# Interface mutations in a minibinder against a Paenibacillus ribonuclease P protein

The target was the ribonuclease P protein component from Paenibacillus.

Target sequence: MQRKLRLRKREDFSRIYRNGKSFANNQFVVYWSRQHQADPFRLGVSASKKIGNAVVRNRMRRMVKEIVRQHTERMAGQLDFIVIVRKPAVGMKMKELEKSLLHVFKRAGLLKQSR

Starting minibinder sequence: HTYAERLRRGQKQKGKAQEAIAEARRLVKIAQEKFKGSKKLMARVNKFLNLTEFLVAFTESLPPEEEEGFKIVLERARDLVKKIEDHIKNN

All structures and effects on binding were predicted computationally rather than measured.

## T2S and R76L

Introducing T2S and R76L left the modelled interface essentially unchanged, and the starting design remained the baseline. In binder helix 3, Arg76 had rested against target Tyr17, near the like-charged target Arg18. Leucine kept the tyrosine contact and removed the charge, without net benefit. Binder loop position 2 made no steady contact as either residue.

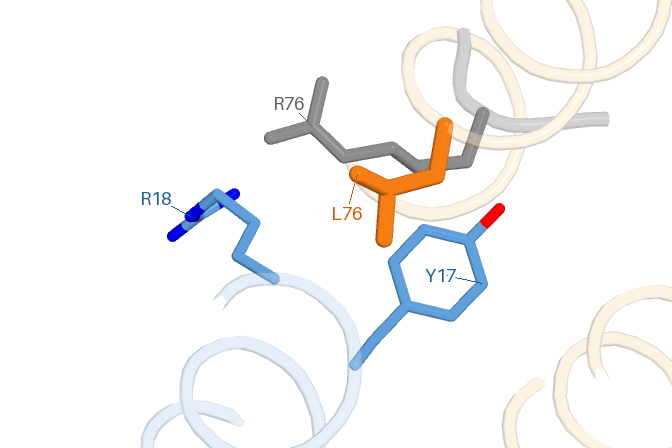
R76L beside target Tyr17 and Arg18, with the old side chain in gray, the new one in orange and target residues in blue. Here and below, any dashes link polar atoms that lie close in one sampled model; the text counts only contacts that most of the models share.

## E60K and E68W

With E60K and E68W, the modelled interface deteriorated sharply. Binder Glu60, in helix 2, had contacted target Ser48, while Glu68, in helix 3, had only grazed target Arg10. The variant could not be placed reliably. Losing acidic residues near a basic surface may have hurt, but neither mutation was tested alone.

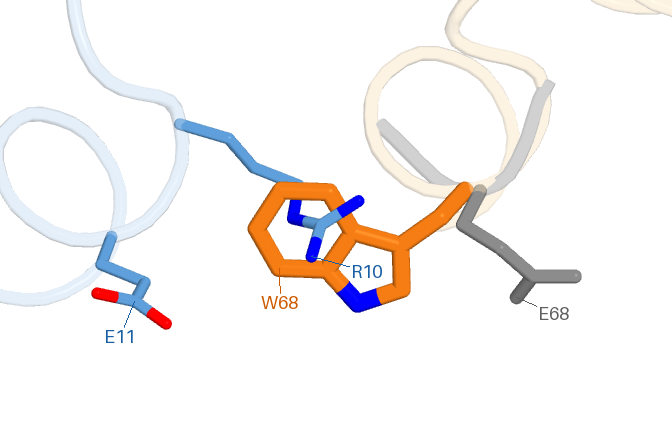
E68W near target Arg10 and Glu11, with the variant laid onto the baseline pose.

## L51Y and S61D

The combination of L51Y and S61D caused a large deterioration. In binder helix 2, Leu51 had lain against target Tyr17 and Tyr31, and Ser61 against target Phe13. No dependable pose emerged, so crowding by the larger tyrosine and the cost of placing aspartate against a nonpolar ring remained only possible explanations.

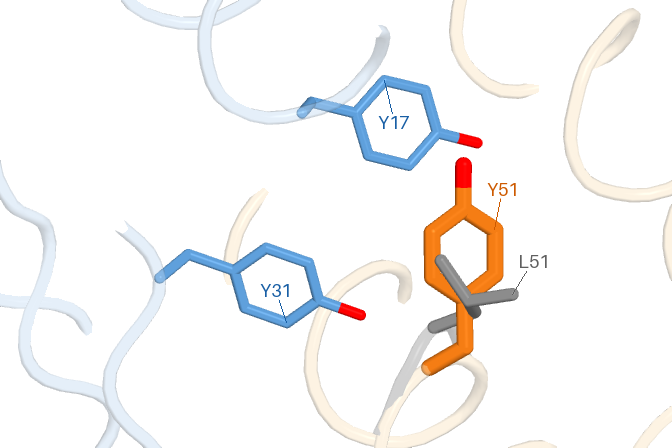
L51Y with target Tyr17 and Tyr31.

## R25E and F54Y

The modelled interface improved with R25E and F54Y, and this variant became the baseline. In binder helix 1, Arg25 had sat near the positively charged target Lys50, and Glu25 turned that pairing into a salt bridge.

In helix 2, Tyr54 preserved the phenylalanine's contacts with target Phe13, Ile16, Tyr17, Tyr31, Ile82 and Ile84, and added a hydrogen bond to the Phe13 backbone. Hydrogen bonds also appeared from binder Lys47 to the target Ser22 backbone and from binder Asn50 to target Arg86. Either mutation could have contributed to the gain.

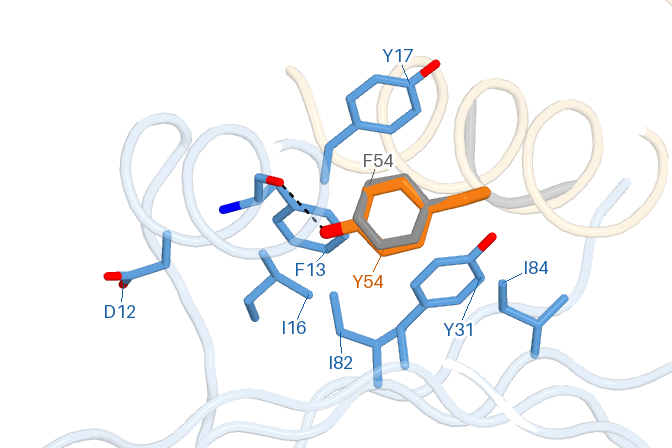
F54Y among target Phe13, Ile16, Tyr17, Tyr31, Ile82 and Ile84.

## F58P

On its own, F58P made the modelled interface deteriorate severely. Binder Phe58 had reached from helix 2 to target Arg10, Phe13 and Ser14, and the variant had no trustworthy placement. Proline lacks both the aromatic ring and a backbone amide hydrogen, so it probably sacrificed packing and may have distorted the helix.

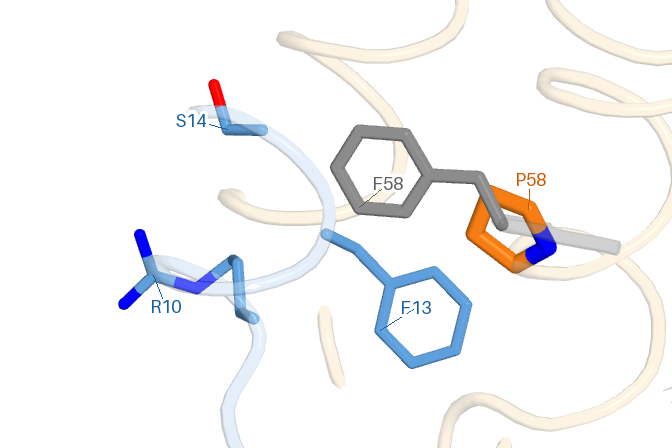
F58P near target Arg10, Phe13 and Ser14, with the variant superimposed on the baseline pose.

## E66R and L80K

E66R together with L80K led to a deterioration. Binder loop residue Glu66 had formed a salt bridge with target Arg10, whereas Arg66 merely brushed target Glu11. Binder position 80, in helix 3, lost its marginal contact with target Tyr17. The pose also shifted, breaking the bond from binder Lys47 to target Ser22 and the backbone bond from binder Asn50 to target Tyr31.

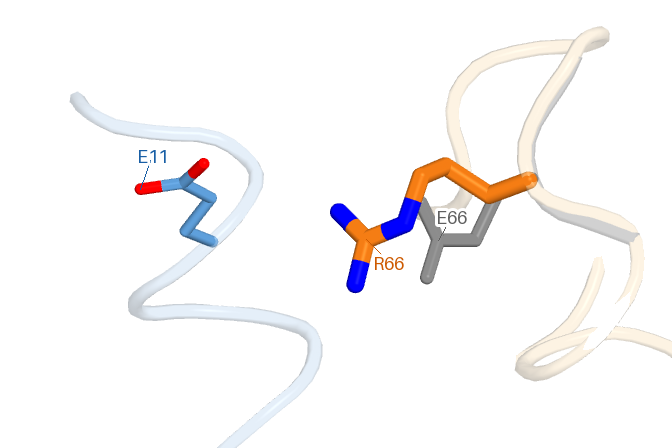
E66R near target Glu11, with the baseline binder laid onto the new pose.

## E66R and L80M

When E66R was paired with L80M, the modelled interface again deteriorated. Binder Arg66 now lay against target Arg10, replacing the salt bridge with adjacent positive charges, and binder Met80 made no steady contact. The shared charge reversal was the likelier cause in both variants, although each also removed Leu80.

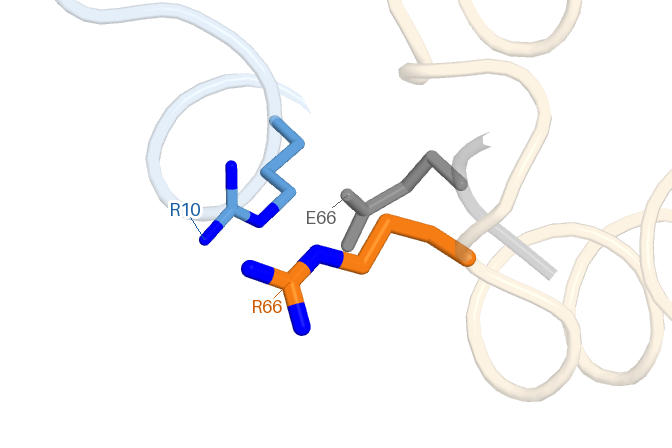
E66R beside target Arg10.

## L51R and L55Y

A large deterioration followed L51R and L55Y. Both leucines, in binder helix 2, had touched target Tyr17, and Leu51 had also met target Tyr31. Larger, more polar side chains may have fitted poorly against these rings, but there was no reliable pose to confirm this.

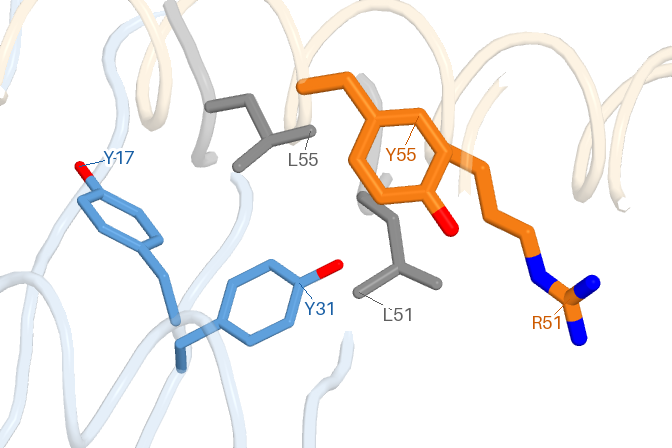
L51R and L55Y with target Tyr17 and Tyr31.

## L51G

The single mutation L51G improved the modelled interface greatly and was carried forward. Binder Gly51 gave up the leucine's packing against target Tyr17 and Tyr31 but retained the backbone hydrogen bond to Tyr31. Binder Asn50 exchanged its own backbone bond to Tyr31 for a hydrogen bond to target Ser22, and binder Ile72 came against target Arg10.

Glycine usually destabilizes a helix, and the contacts alone did not explain so large a gain. Removing the side chain may have let helix 2 seat more comfortably against the target tyrosines, which would also fit the poor results of variants containing Tyr51 or Arg51.

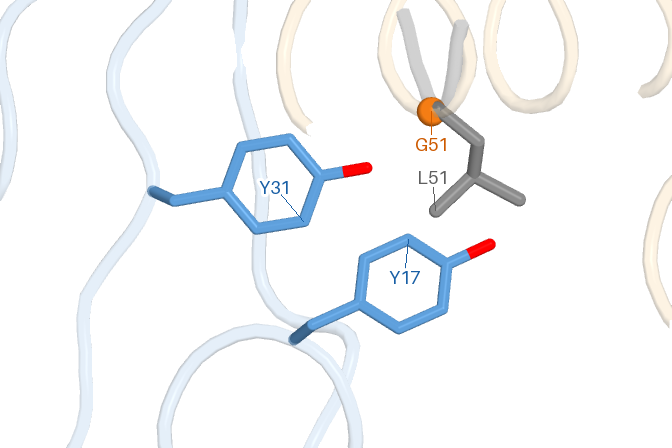
L51G beside target Tyr17 and Tyr31.

## E68P and G69K

Relative to the new baseline, E68P and G69K made the modelled interface deteriorate. Both positions, in binder helix 3, had been in faint contact with target Arg10. Pro68 made no steady contact, and Lys69 only grazed target Glu11. Elsewhere, binder Asn50, Ser61 and Ile72 lost their respective contacts with target Arg86, Phe13 and Arg10, suggesting an indirect effect through the binder's shape.

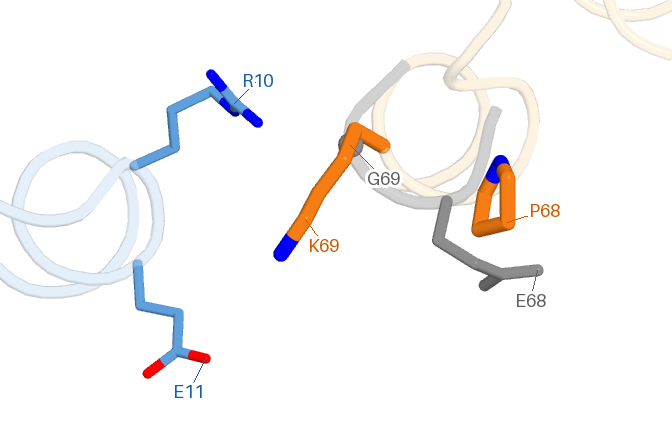
E68P and G69K near target Arg10 and Glu11.

## N50Q and I72E

N50Q and I72E brought an improvement, and both joined the baseline. In binder helix 2, Gln50 kept the hydrogen bond to target Ser22 and the contact with Val29, and reached Ala24 while releasing Tyr31 and Arg86. In helix 3, Ile72 had simply leaned on target Arg10, whereas Glu72 formed a salt bridge with it and a hydrogen bond to target Ser14. A carboxylate plausibly suited this polar patch better, though its effect was not isolated.

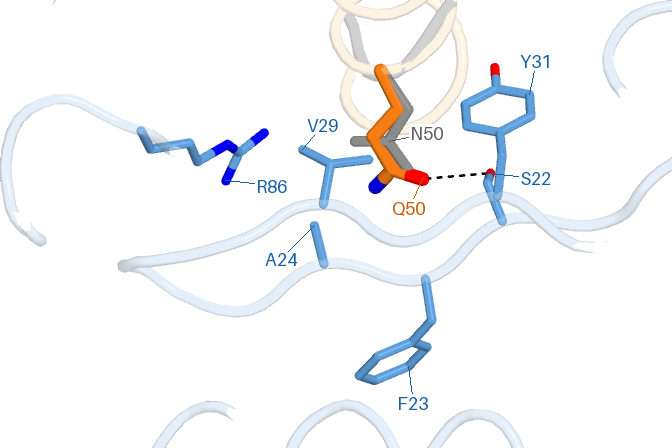
N50Q among target Ser22, Phe23, Ala24, Val29, Tyr31 and Arg86.

## Y54L

The modelled interface deteriorated sharply with Y54L alone. Binder Leu54 still touched target Tyr17, Tyr31 and Ile84, but lost Phe13, Ile16 and Ile82, along with the hydrogen bond to the Phe13 backbone. Hydrophobicity was apparently insufficient, as this pocket between the target's helix and strands seemed to need the reach of an aromatic ring.

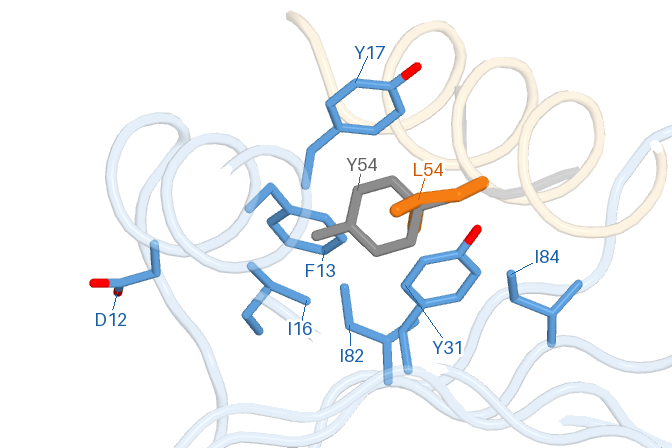
Y54L among target Phe13, Ile16, Tyr17, Tyr31, Ile82 and Ile84.

## K47A and F58E

Combining K47A with F58E produced a large deterioration. In binder helix 2, Ala47 lost the hydrogen bond to the target Ser22 backbone, while Glu58 kept contact with target Phe13 but not Arg10 or Ser14. Despite the nearby arginine, the glutamate formed no salt bridge, hinting that this position was better suited to packing. Either loss could have mattered.

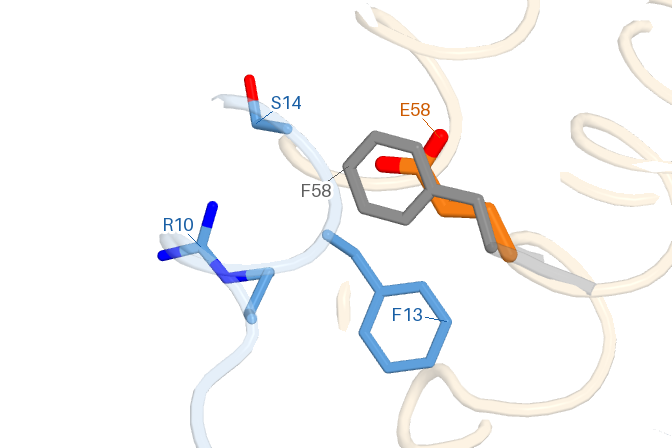
F58E with target Arg10, Phe13 and Ser14.

## E60K and R76N

In the variant carrying E60K and R76N, the modelled interface deteriorated heavily. Binder Lys60 lost the glutamate's contact with target Ser48 and lay near the like-charged target Arg61. Binder Asn76 no longer held target Tyr17. Both variants containing E60K fared badly, consistent with charge repulsion, although each carried another mutation.

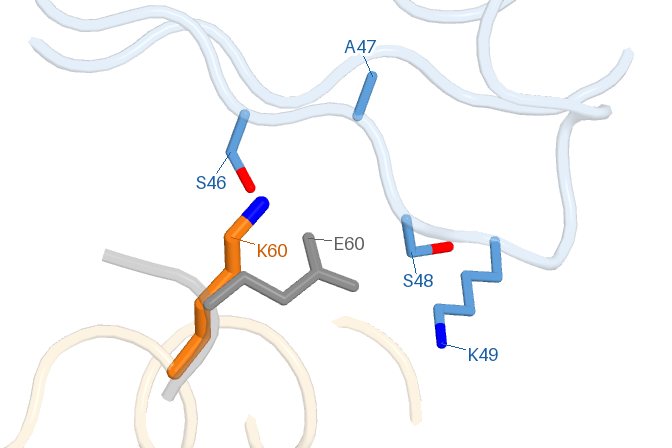
E60K near target Ser46, Ala47, Ser48 and Lys49.

## F58Y and R76Y

The modelled interface held roughly steady with F58Y and R76Y, and neither was retained. Binder Tyr58 preserved the phenylalanine's contacts and added a hydrogen bond to the target Arg10 backbone. Binder Tyr76 lay against target Ser14, Tyr17 and Arg18, hydrogen bonding to Ser14 and Arg18. The extra bonds brought no clear gain, perhaps because they replaced similar bonds to water.

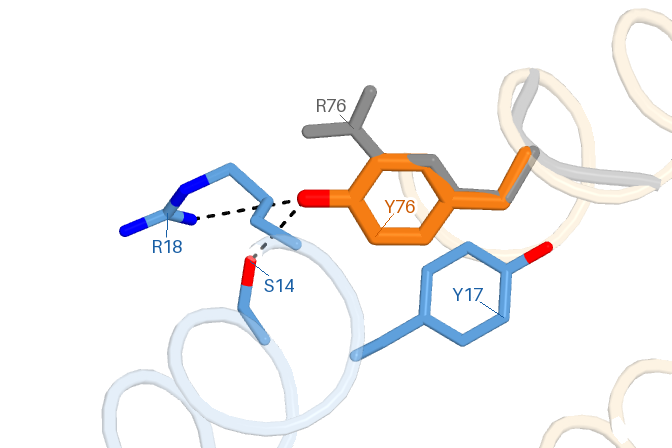
R76Y beside target Ser14, Tyr17 and Arg18.

## Y54F and F58N

Y54F with F58N resulted in a severe deterioration. Binder Phe54 lost the hydrogen bond to target Phe13 and the contact with Ile16. Binder Asn58 still touched target Phe13 and bonded to Ser46, but left Arg10 and Ser14. The pose shifted, separating binder Glu53 and Ala57 from target Ile84, and binder Glu60 from target Ser48. Because the starting design had accommodated Phe54, losing the ring at position 58 may have been the greater cost.

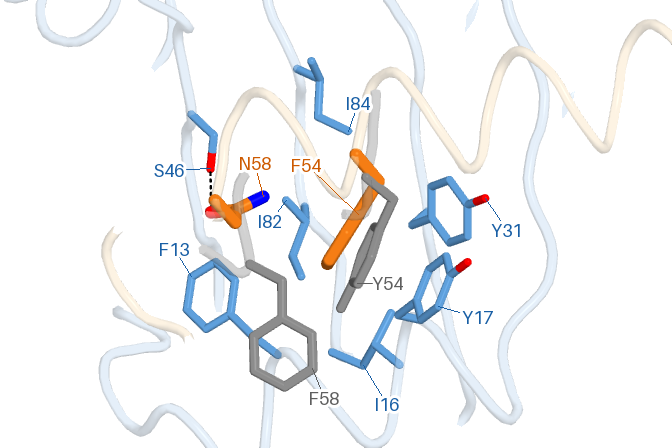
Y54F and F58N among target Phe13, Ile16, Tyr17, Tyr31, Ser46, Ile82 and Ile84.

## R25E, N50Q, L51G, F54Y and I72E combined

The best design carried R25E, N50Q, L51G, F54Y and I72E. Its modelled interface was confidently predicted and greatly improved over that of the starting design.

Final sequence: HTYAERLRRGQKQKGKAQEAIAEAERLVKIAQEKFKGSKKLMARVNKFLQGTEYLVAFTESLPPEEEEGFKEVLERARDLVKKIEDHIKNN

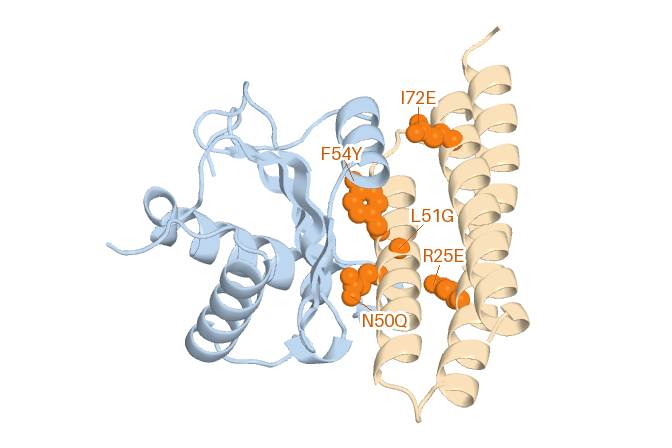
The final complex, with the target in pale blue, the binder in pale orange and side chains that differ from the start as orange spheres.

The predictions favored an interface built around binder helix 2, with aromatic residues at positions 54 and 58 and glycine at 51. Tyr54 filled the pocket lined by target Phe13, Ile16, Tyr17, Tyr31, Ile82 and Ile84, while position 58 appeared to accept phenylalanine or tyrosine.

Around this core, they favored acidic side chains facing basic ones: binder Glu25 at target Lys50, Glu53 at target Arg86, and Glu66 and Glu72 at target Arg10. Binder Lys47 and Gln50 supplied hydrogen bonds to target Ser22.

The changes most clearly disfavored were leucine at binder position 54 and proline at 58. Paired mutations also argued against large side chains at 51, nonaromatic polar residues at 58 and positive charge at 60 or 66.